The starting design was a 124-residue nanobody against endodeoxyribonuclease RusA from Pseudomonadota.

Target sequence: MIYLELPWPPRELSPNHRAHYQAKARAVKSYRRLCMAFAYNARQELPAGKLLMKIEFCPPDRRARDDDNMLASFKAGRDGIADGLKVNDNRFATQFEVGEPVKGGLVKVLIEVVS

Starting design: QVQLVESGGGMVQPGGSLRLSCAASGFTFSNADMAWVRRAPGKGPEWVSTIPQRDSEPYYADSVKGRFTISRDNAKNTLYLQMNSLKPEDTALYYCARAKRKKEGNHIRVSIYWGQGTQVTVSS

The two are predicted to dock like this:
């Protein structure tokens, strides 16, 4: 079982953000590398099979947000976690919820083995 | 109790150099993976470089590779970032970051600690 605290995705990663495509591509790569660097600290041999990734989004404020947009913004983060843990991303089944706001935002990730 | 204090920022012309320092306390520095992360005005965090604990090579974002060098001095509990050939796009608040690994039974928890940041401004 692995628990990670990761920074909130940059706004450029939001589907609603209107940025030049090169700026978005750079932000995607940067956030993926950031999440990889932190997930590497939790690398360990994991049993074969499916892994459950439980994501708790703790937004930076109380503004209303679309859950699908938060999940889409975090796609590069999920890829980074897979990179850092040295596992194929097809092993993850994903669940998510929205938690209480945290100053600056926070994404909490719990990874556990499914049976 | 974890403290990370950055210094060495300033104003510099394009093509110039700066060396950033991060003084660390409250943890066993030599056992920690350390990183530099920057935040440009109006932008989110951008990873710059990571230096793992022992026996692993440091690695860099493509945008800084060949220009920046991360290093550490375990005797002084200090992390460094040597920045050469600076460009206006390197203007940002630079943070030192540490991932804290804590084992609680069969669970591994990784939390992130940040310094206050040091400003780097590259302009003519």
């Amino acid at each position: 079982m692995i628990y990670l605290e990761l920074p909130w995705p940059p706004r450029e990663l939001s589907p609603n953000h209107r940025a030049h495509y090169q700026a978005k591509a750079r932000a995607v790569k940067s956030y993926r590398r950031l999440c990889m660097a932190f997930a590497y600290n939790a690398r360990q041999e994991l049993p074969a099979g499916k892994l459950l990734m439980k994501i708790e989004f703790c937004p930076p404020d109380r503004r209303a947000r679309d859950d699908d947009n938060m999940l889409a913004s975090f796609k590069a983060g999920r890829d980074g976690i897979a990179d850092g843990l040295k596992v194929n991303d097809n092993r993850f089944a994903t669940q998510f919820e929205v938690g209480e706001p945290v100053k600056g935002g926070l994404v909490k990730v719990l990874i556990e083995v499914v049976s | 109790q974890v403290q990370l204090v950055e210094s060495g920022g300033g104003m510099v012309q394009p093509g110039g150099s700066l060396r950033l320092s991060c003084a660390a306390s409250g943890f066993t520095f030599s056992n920690a993976d350390m990183a530099w992360v920057r935040r440009a005005p109006g932008k989110g965090p951008e990873w710059v470089s990571t230096i793992p604990q022992r026996d692993s090579e440091p690695y860099y974002a493509d945008s800084v590779k060949g220009r920046f060098t991360i290093s550490r001095d375990n005797a002084k509990n200090t992390l460094y970032l040597q920045m050469n050939s600076l460009k206006p796009e390197d203007t940002a608040l630079y943070y030192c970051a540490r991932a804290k690994r804590k084992k609680e039974g069969n669970h591994i928890r990784v939390s992130i600690y940040w310094g206050q940041g040091t400003q780097v401004t590259v302009s003519s």

The binder's CDR3 lay along the target's N-terminal strand, with backbone hydrogen bonds from I108 to target M1 and Y3 and from V110 to target Y3 and E5. Together with I112, these binder residues also reached the neighbouring target helix around F38, N41 and A42. Farther along that helix, framework W47 rested against target R33 and L34, and framework D62 formed a salt bridge with target K29.

All structures and changes in binding were computed, not measured. Numbering runs sequentially along each chain and follows no antibody scheme.

## Candidate 1: H107T

H107T in CDR3: predicted binding improved over the starting design. Both histidine and threonine lay against target M1, so the contacts did not explain the gain. Threonine's preference for extended backbone may have suited a position next to the paired strand. This became the baseline.

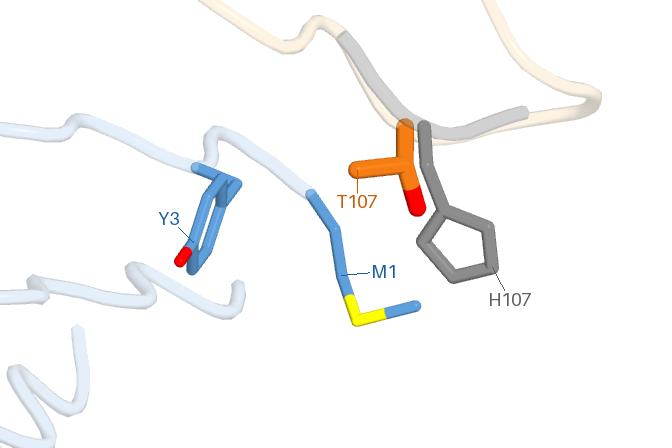
H107T beside target M1 and Y3, with the old side chain gray, the new one orange and target residues blue. In every panel, a dashed line is a polar contact in that particular model; a bond that most other predictions lack is treated as absent in the text.

## Candidate 2: V110I

The V110I mutation in CDR3 did essentially nothing to predicted binding. Isoleucine kept valine's backbone bonds and its contacts with target L4, N41 and A42, while binder I108 lost contact with target Q44. The extra methyl group seemed tolerated but unrewarded, and the baseline kept valine.

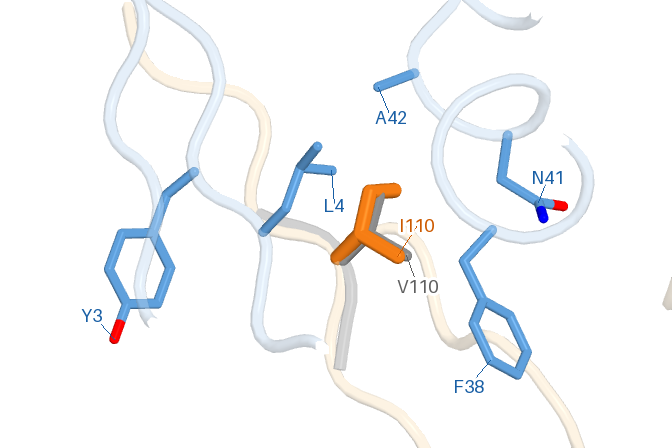
V110I among target Y3, L4, F38, N41 and A42.

## Candidate 3: I112L

With I112L in CDR3, the target was predicted to be held more weakly. In the baseline, isoleucine touched target E5, L6 and F38; leucine exchanged L6 for P7, and binder I108 lost target Q44. Moving the side-chain branch outward may have spoiled the local fit. Isoleucine stayed.

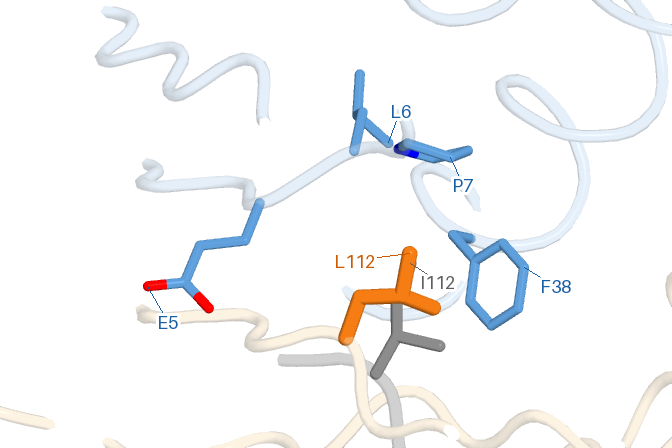
I112L with target E5, L6, P7 and F38.

## Candidate 4: D33S

D33S was evaluated in CDR1, and this binder was predicted to bind more strongly than the baseline. Aspartate had rested against target N41, which serine only grazed. Elsewhere, the backbone of binder G42 gained a hydrogen bond to target R11, and binder P45 met target L34. Removing a charge that is costly to bury may have helped. The mutation was carried forward.

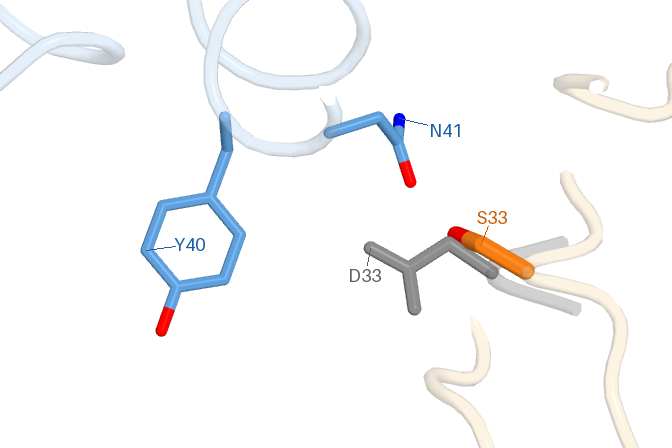
D33S near target Y40 and N41.

## Candidate 5: V110K

V110K: predicted binding deteriorated sharply against the baseline. Valine had sat between target L4, N41 and A42, but the lysine variant could not be placed reliably, leaving its contacts unknown. A long, charged side chain probably did not suit this space between strand and helix. It was dropped.

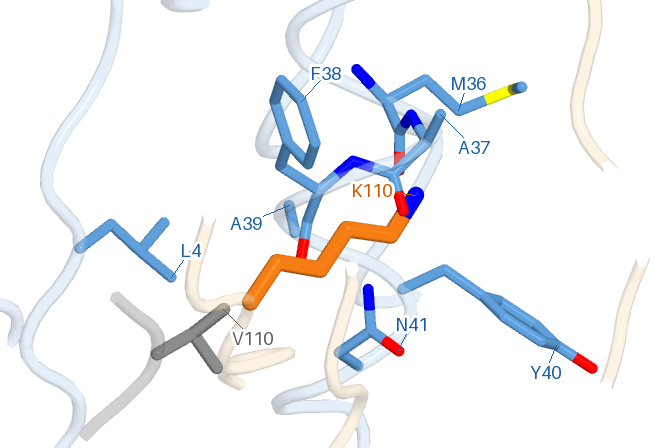
V110K laid onto the earlier design's pose, with target L4 and M36 through N41.

## Candidate 6: V110I

Tried with S33 now in the binder, V110I left predicted binding essentially unchanged. Either side chain touched target L4, N41 and A42, and the backbone pairing with target Y3 and E5 persisted. The baseline stood.

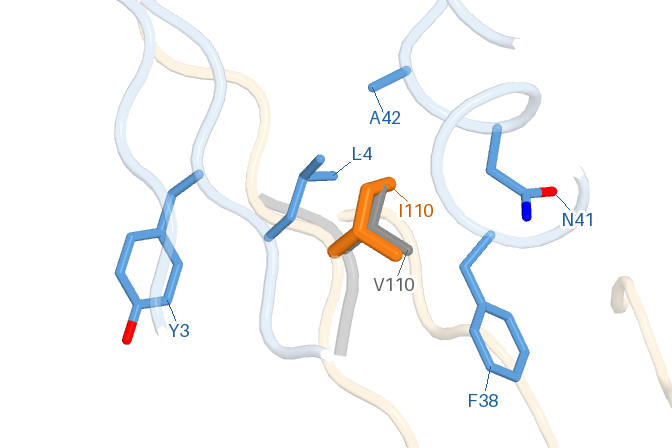
V110I beside target Y3, L4, F38, N41 and A42.

## Candidate 7: I108S

With I108S in CDR3, the modelled hold on the target was far weaker. Isoleucine had paired with target M1 and Y3 while leaning on A42 and Q44; no dependable arrangement emerged for the serine variant. Losing nonpolar bulk plausibly loosened this end of the loop. The mutation was discarded.

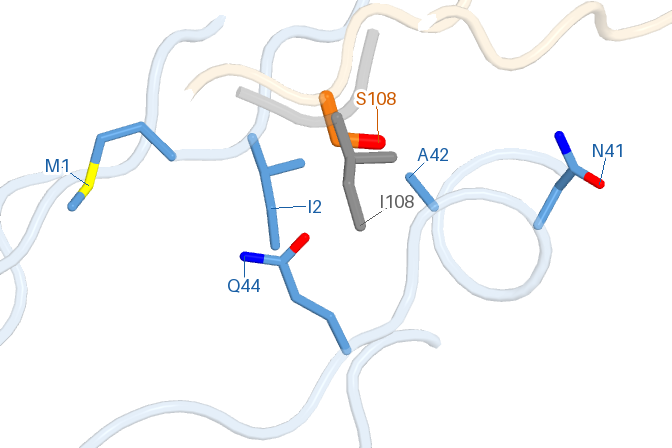
I108S with target M1, I2, N41, A42 and Q44.

## Candidate 8: A99Y and S111Y

A99Y and S111Y were evaluated together in CDR3, and the binder was predicted to bind more weakly than the baseline. Y99 added target N41 to alanine's contact with F38, and Y111 lay against target Y3 and E5, where serine had only brushed E5.

Binder S33 and V37 also gained contacts, but G42 lost its bond to target R11, and W47 gave up target S30 and R33 for A37. The bulky rings may have shifted the framework, though neither could be blamed alone. Neither was kept.

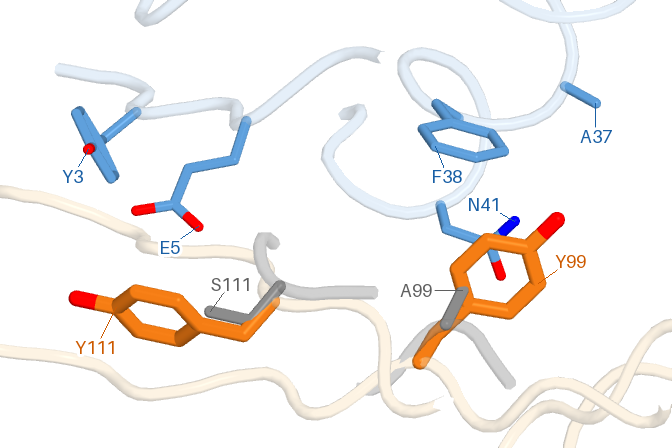
A99Y and S111Y with target Y3, E5, A37, F38 and N41.

## Candidate 9: P52L

P52L in CDR2: predicted binding improved greatly over the baseline. Proline had made no consistent contact, whereas leucine settled against M36, A37 and Y40 on the target helix. Binder S33 also gained hydrogen bonds to target N41 and the backbone of A37, although P45 left target L34.

Leucine probably covered a nonpolar patch that proline could not reach, and may have helped seat CDR1 beside it. This candidate became the baseline.

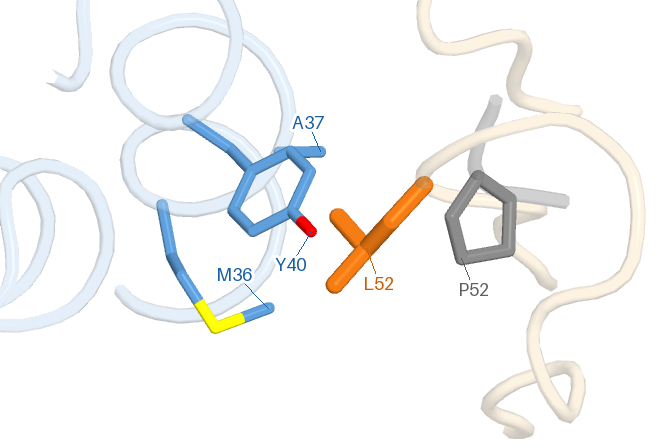
P52L with target M36, A37 and Y40, the old binder laid onto the new pose.

## Candidate 10: I112L

On the new baseline, I112L greatly reduced predicted binding. Leucine kept isoleucine's contacts with target E5, L6 and F38, adding P7 and a backbone hydrogen bond to E5. However, binder S33 lost its bond to target A37, and binder Q53 its bond to target Y40. Accommodating leucine may have cost more along the helix than it gained locally. Isoleucine was retained.

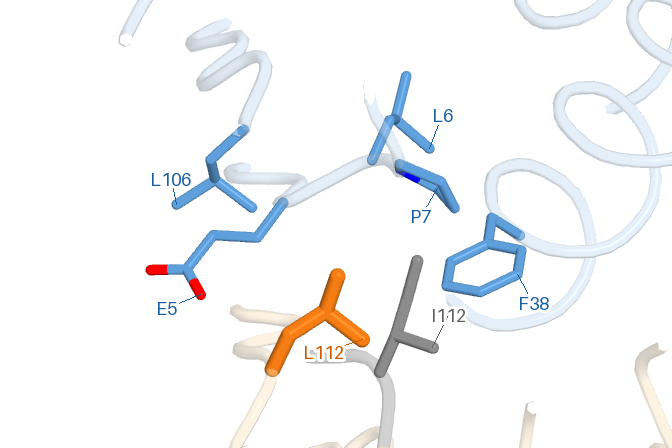
I112L among target E5, L6, P7, F38 and L106.

## Candidate 11: A32I and Y59Q

With A32I in CDR1 and Y59Q in CDR2, the target was predicted to be held more tightly. Binder residue 32 only skimmed target N41 before and after. Y59 had rested on target R33, while glutamine made just glancing contact with R33 and M36.

The new contacts appeared in CDR3, where V110 reached target F38, S111 target E5 and I112 target P7. This suggested an indirect benefit, which could not be assigned to either mutation. Both were carried forward.

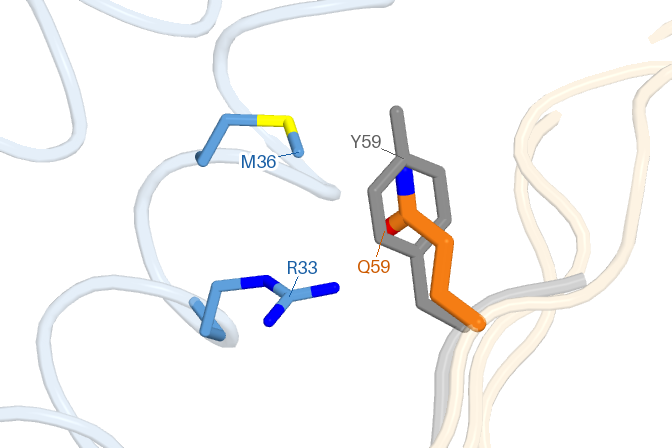
Y59Q beside target R33 and M36.

## Candidate 12: I108V

I108V was evaluated, and the binder was predicted to bind about as strongly as the baseline. Valine preserved the backbone bonds to target M1 and Y3 and the contact with A42. A shorter branched, nonpolar side chain apparently sufficed, but the baseline kept isoleucine.

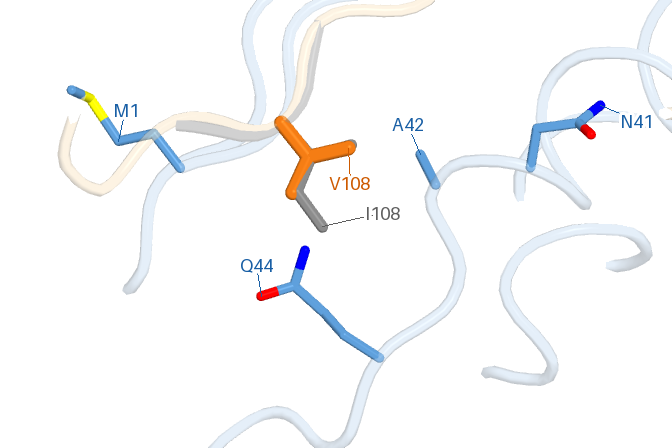
I108V with target M1, N41, A42 and Q44.

## Candidate 13: V110A

V110A: predicted binding fell far below the baseline. Alanine kept the strand pairing and target A42 but no longer reached L4, F38 or N41. Binder S33 and Q53 lost their bonds to target A37 and Y40, and new contacts from binder I108, I112 and W114 did not compensate. Alanine probably left the space between strand and helix underfilled. Valine stayed.

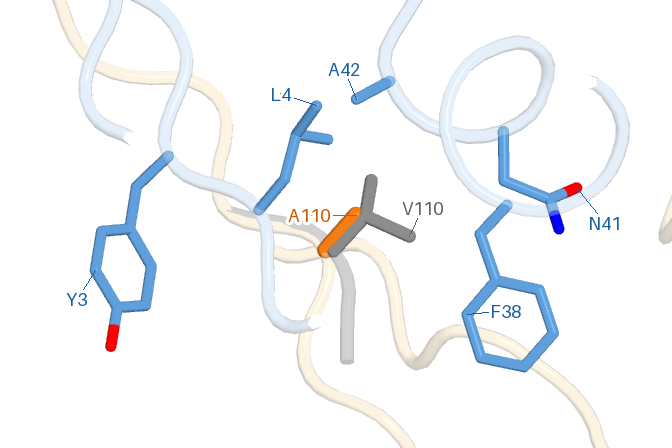
V110A among target Y3, L4, F38, N41 and A42.

## Candidate 14: R98F

R98F, at the base of CDR3, sharply reduced predicted binding. Arginine had scarcely reached target F38, and phenylalanine made no lasting contact. Binder A97, R101 and W114 gained contacts, but V110 lost both its backbone bond to target E5 and its contact with F38, and S33 lost a bond to target N41. Arginine may therefore have supported the loop's shape. The baseline was unchanged.

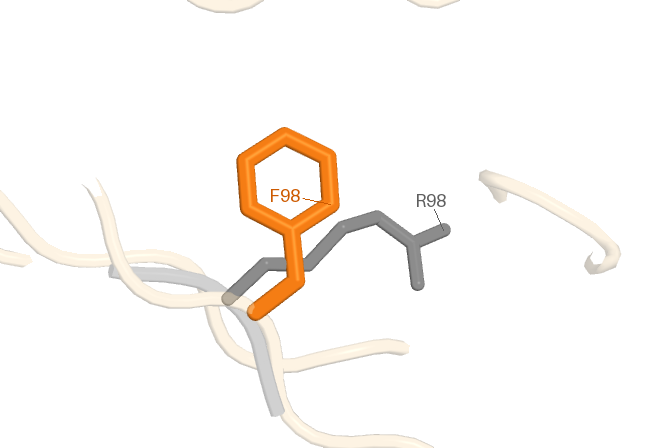
R98F, with no target residue close enough to be drawn.

## Candidate 15: V110I

With V110I on this baseline, the target was expected to be held about equally tightly. Isoleucine reproduced valine's backbone bonds and contacts, now including target F38. Valine seemed to fill the site adequately and was kept.

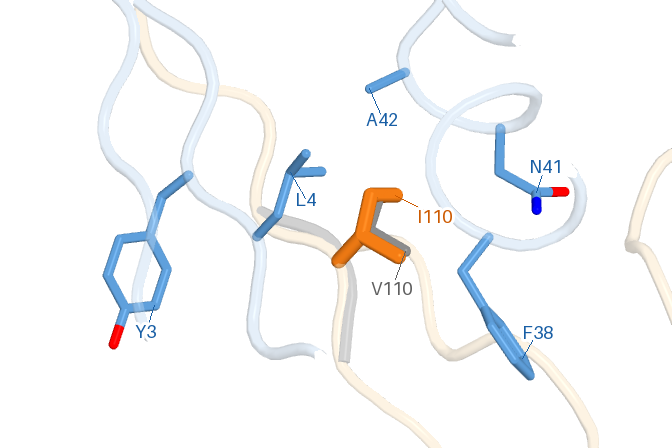
V110I with target Y3, L4, F38, N41 and A42.

## Candidate 16: I108S

I108S was evaluated again, and the binder was predicted to bind far more weakly than the baseline. Serine kept the backbone bonds to target M1 and Y3 but lost A42. Binder V37 also parted from target L34, and V110 from target F38. Strand pairing apparently needed a nonpolar side chain to support it. The mutation was dropped.

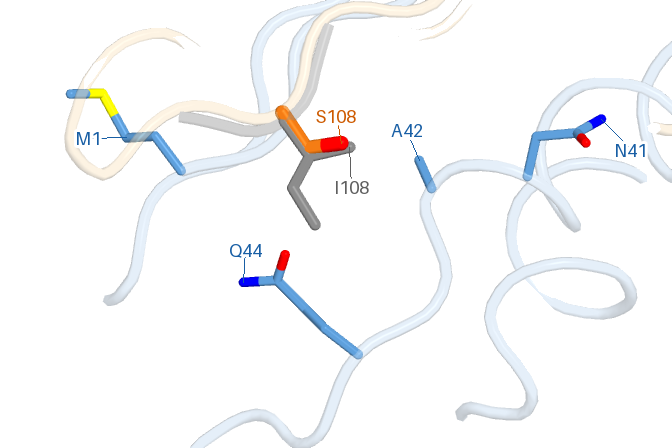
I108S beside target M1, N41, A42 and Q44.

## The final design

The best design was candidate 11, carrying A32I, D33S, P52L, Y59Q and H107T. Its interface was modelled with confidence, and its predicted binding was far better than at the start.

Final sequence: QVQLVESGGGMVQPGGSLRLSCAASGFTFSNISMAWVRRAPGKGPEWVSTILQRDSEPQYADSVKGRFTISRDNAKNTLYLQMNSLKPEDTALYYCARAKRKKEGNTIRVSIYWGQGTQVTVSS

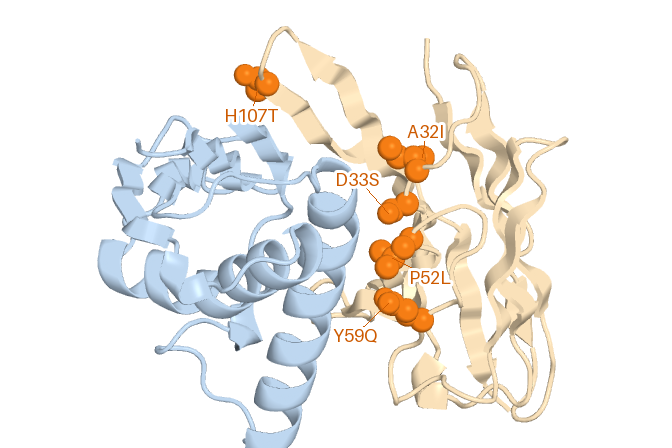
The whole final complex, with the target pale blue, the binder pale orange and side chains that differ from the start as orange spheres.

## What the target wants

The predictions favored a CDR3 paired with the target's N-terminal strand and anchored by nonpolar, beta-branched side chains: isoleucine or valine at binder positions 108 and 110, and isoleucine at 112. Threonine was preferred to histidine at 107.

Along the target helix, they favored binder L52 against target M36, A37 and Y40, and a small, neutral S33 beside target N41. Framework W47 and D62 held the helix's other end, though neither was varied. Binder I32 and Q59 were supported only as a pair.

The binder changes that the predictions argued against were serine at 108, alanine or lysine at 110, leucine at 112, phenylalanine in place of R98, and tyrosines together at 99 and 111. Added local contact was a poor guide by itself, since it sometimes came with lost hydrogen bonds elsewhere.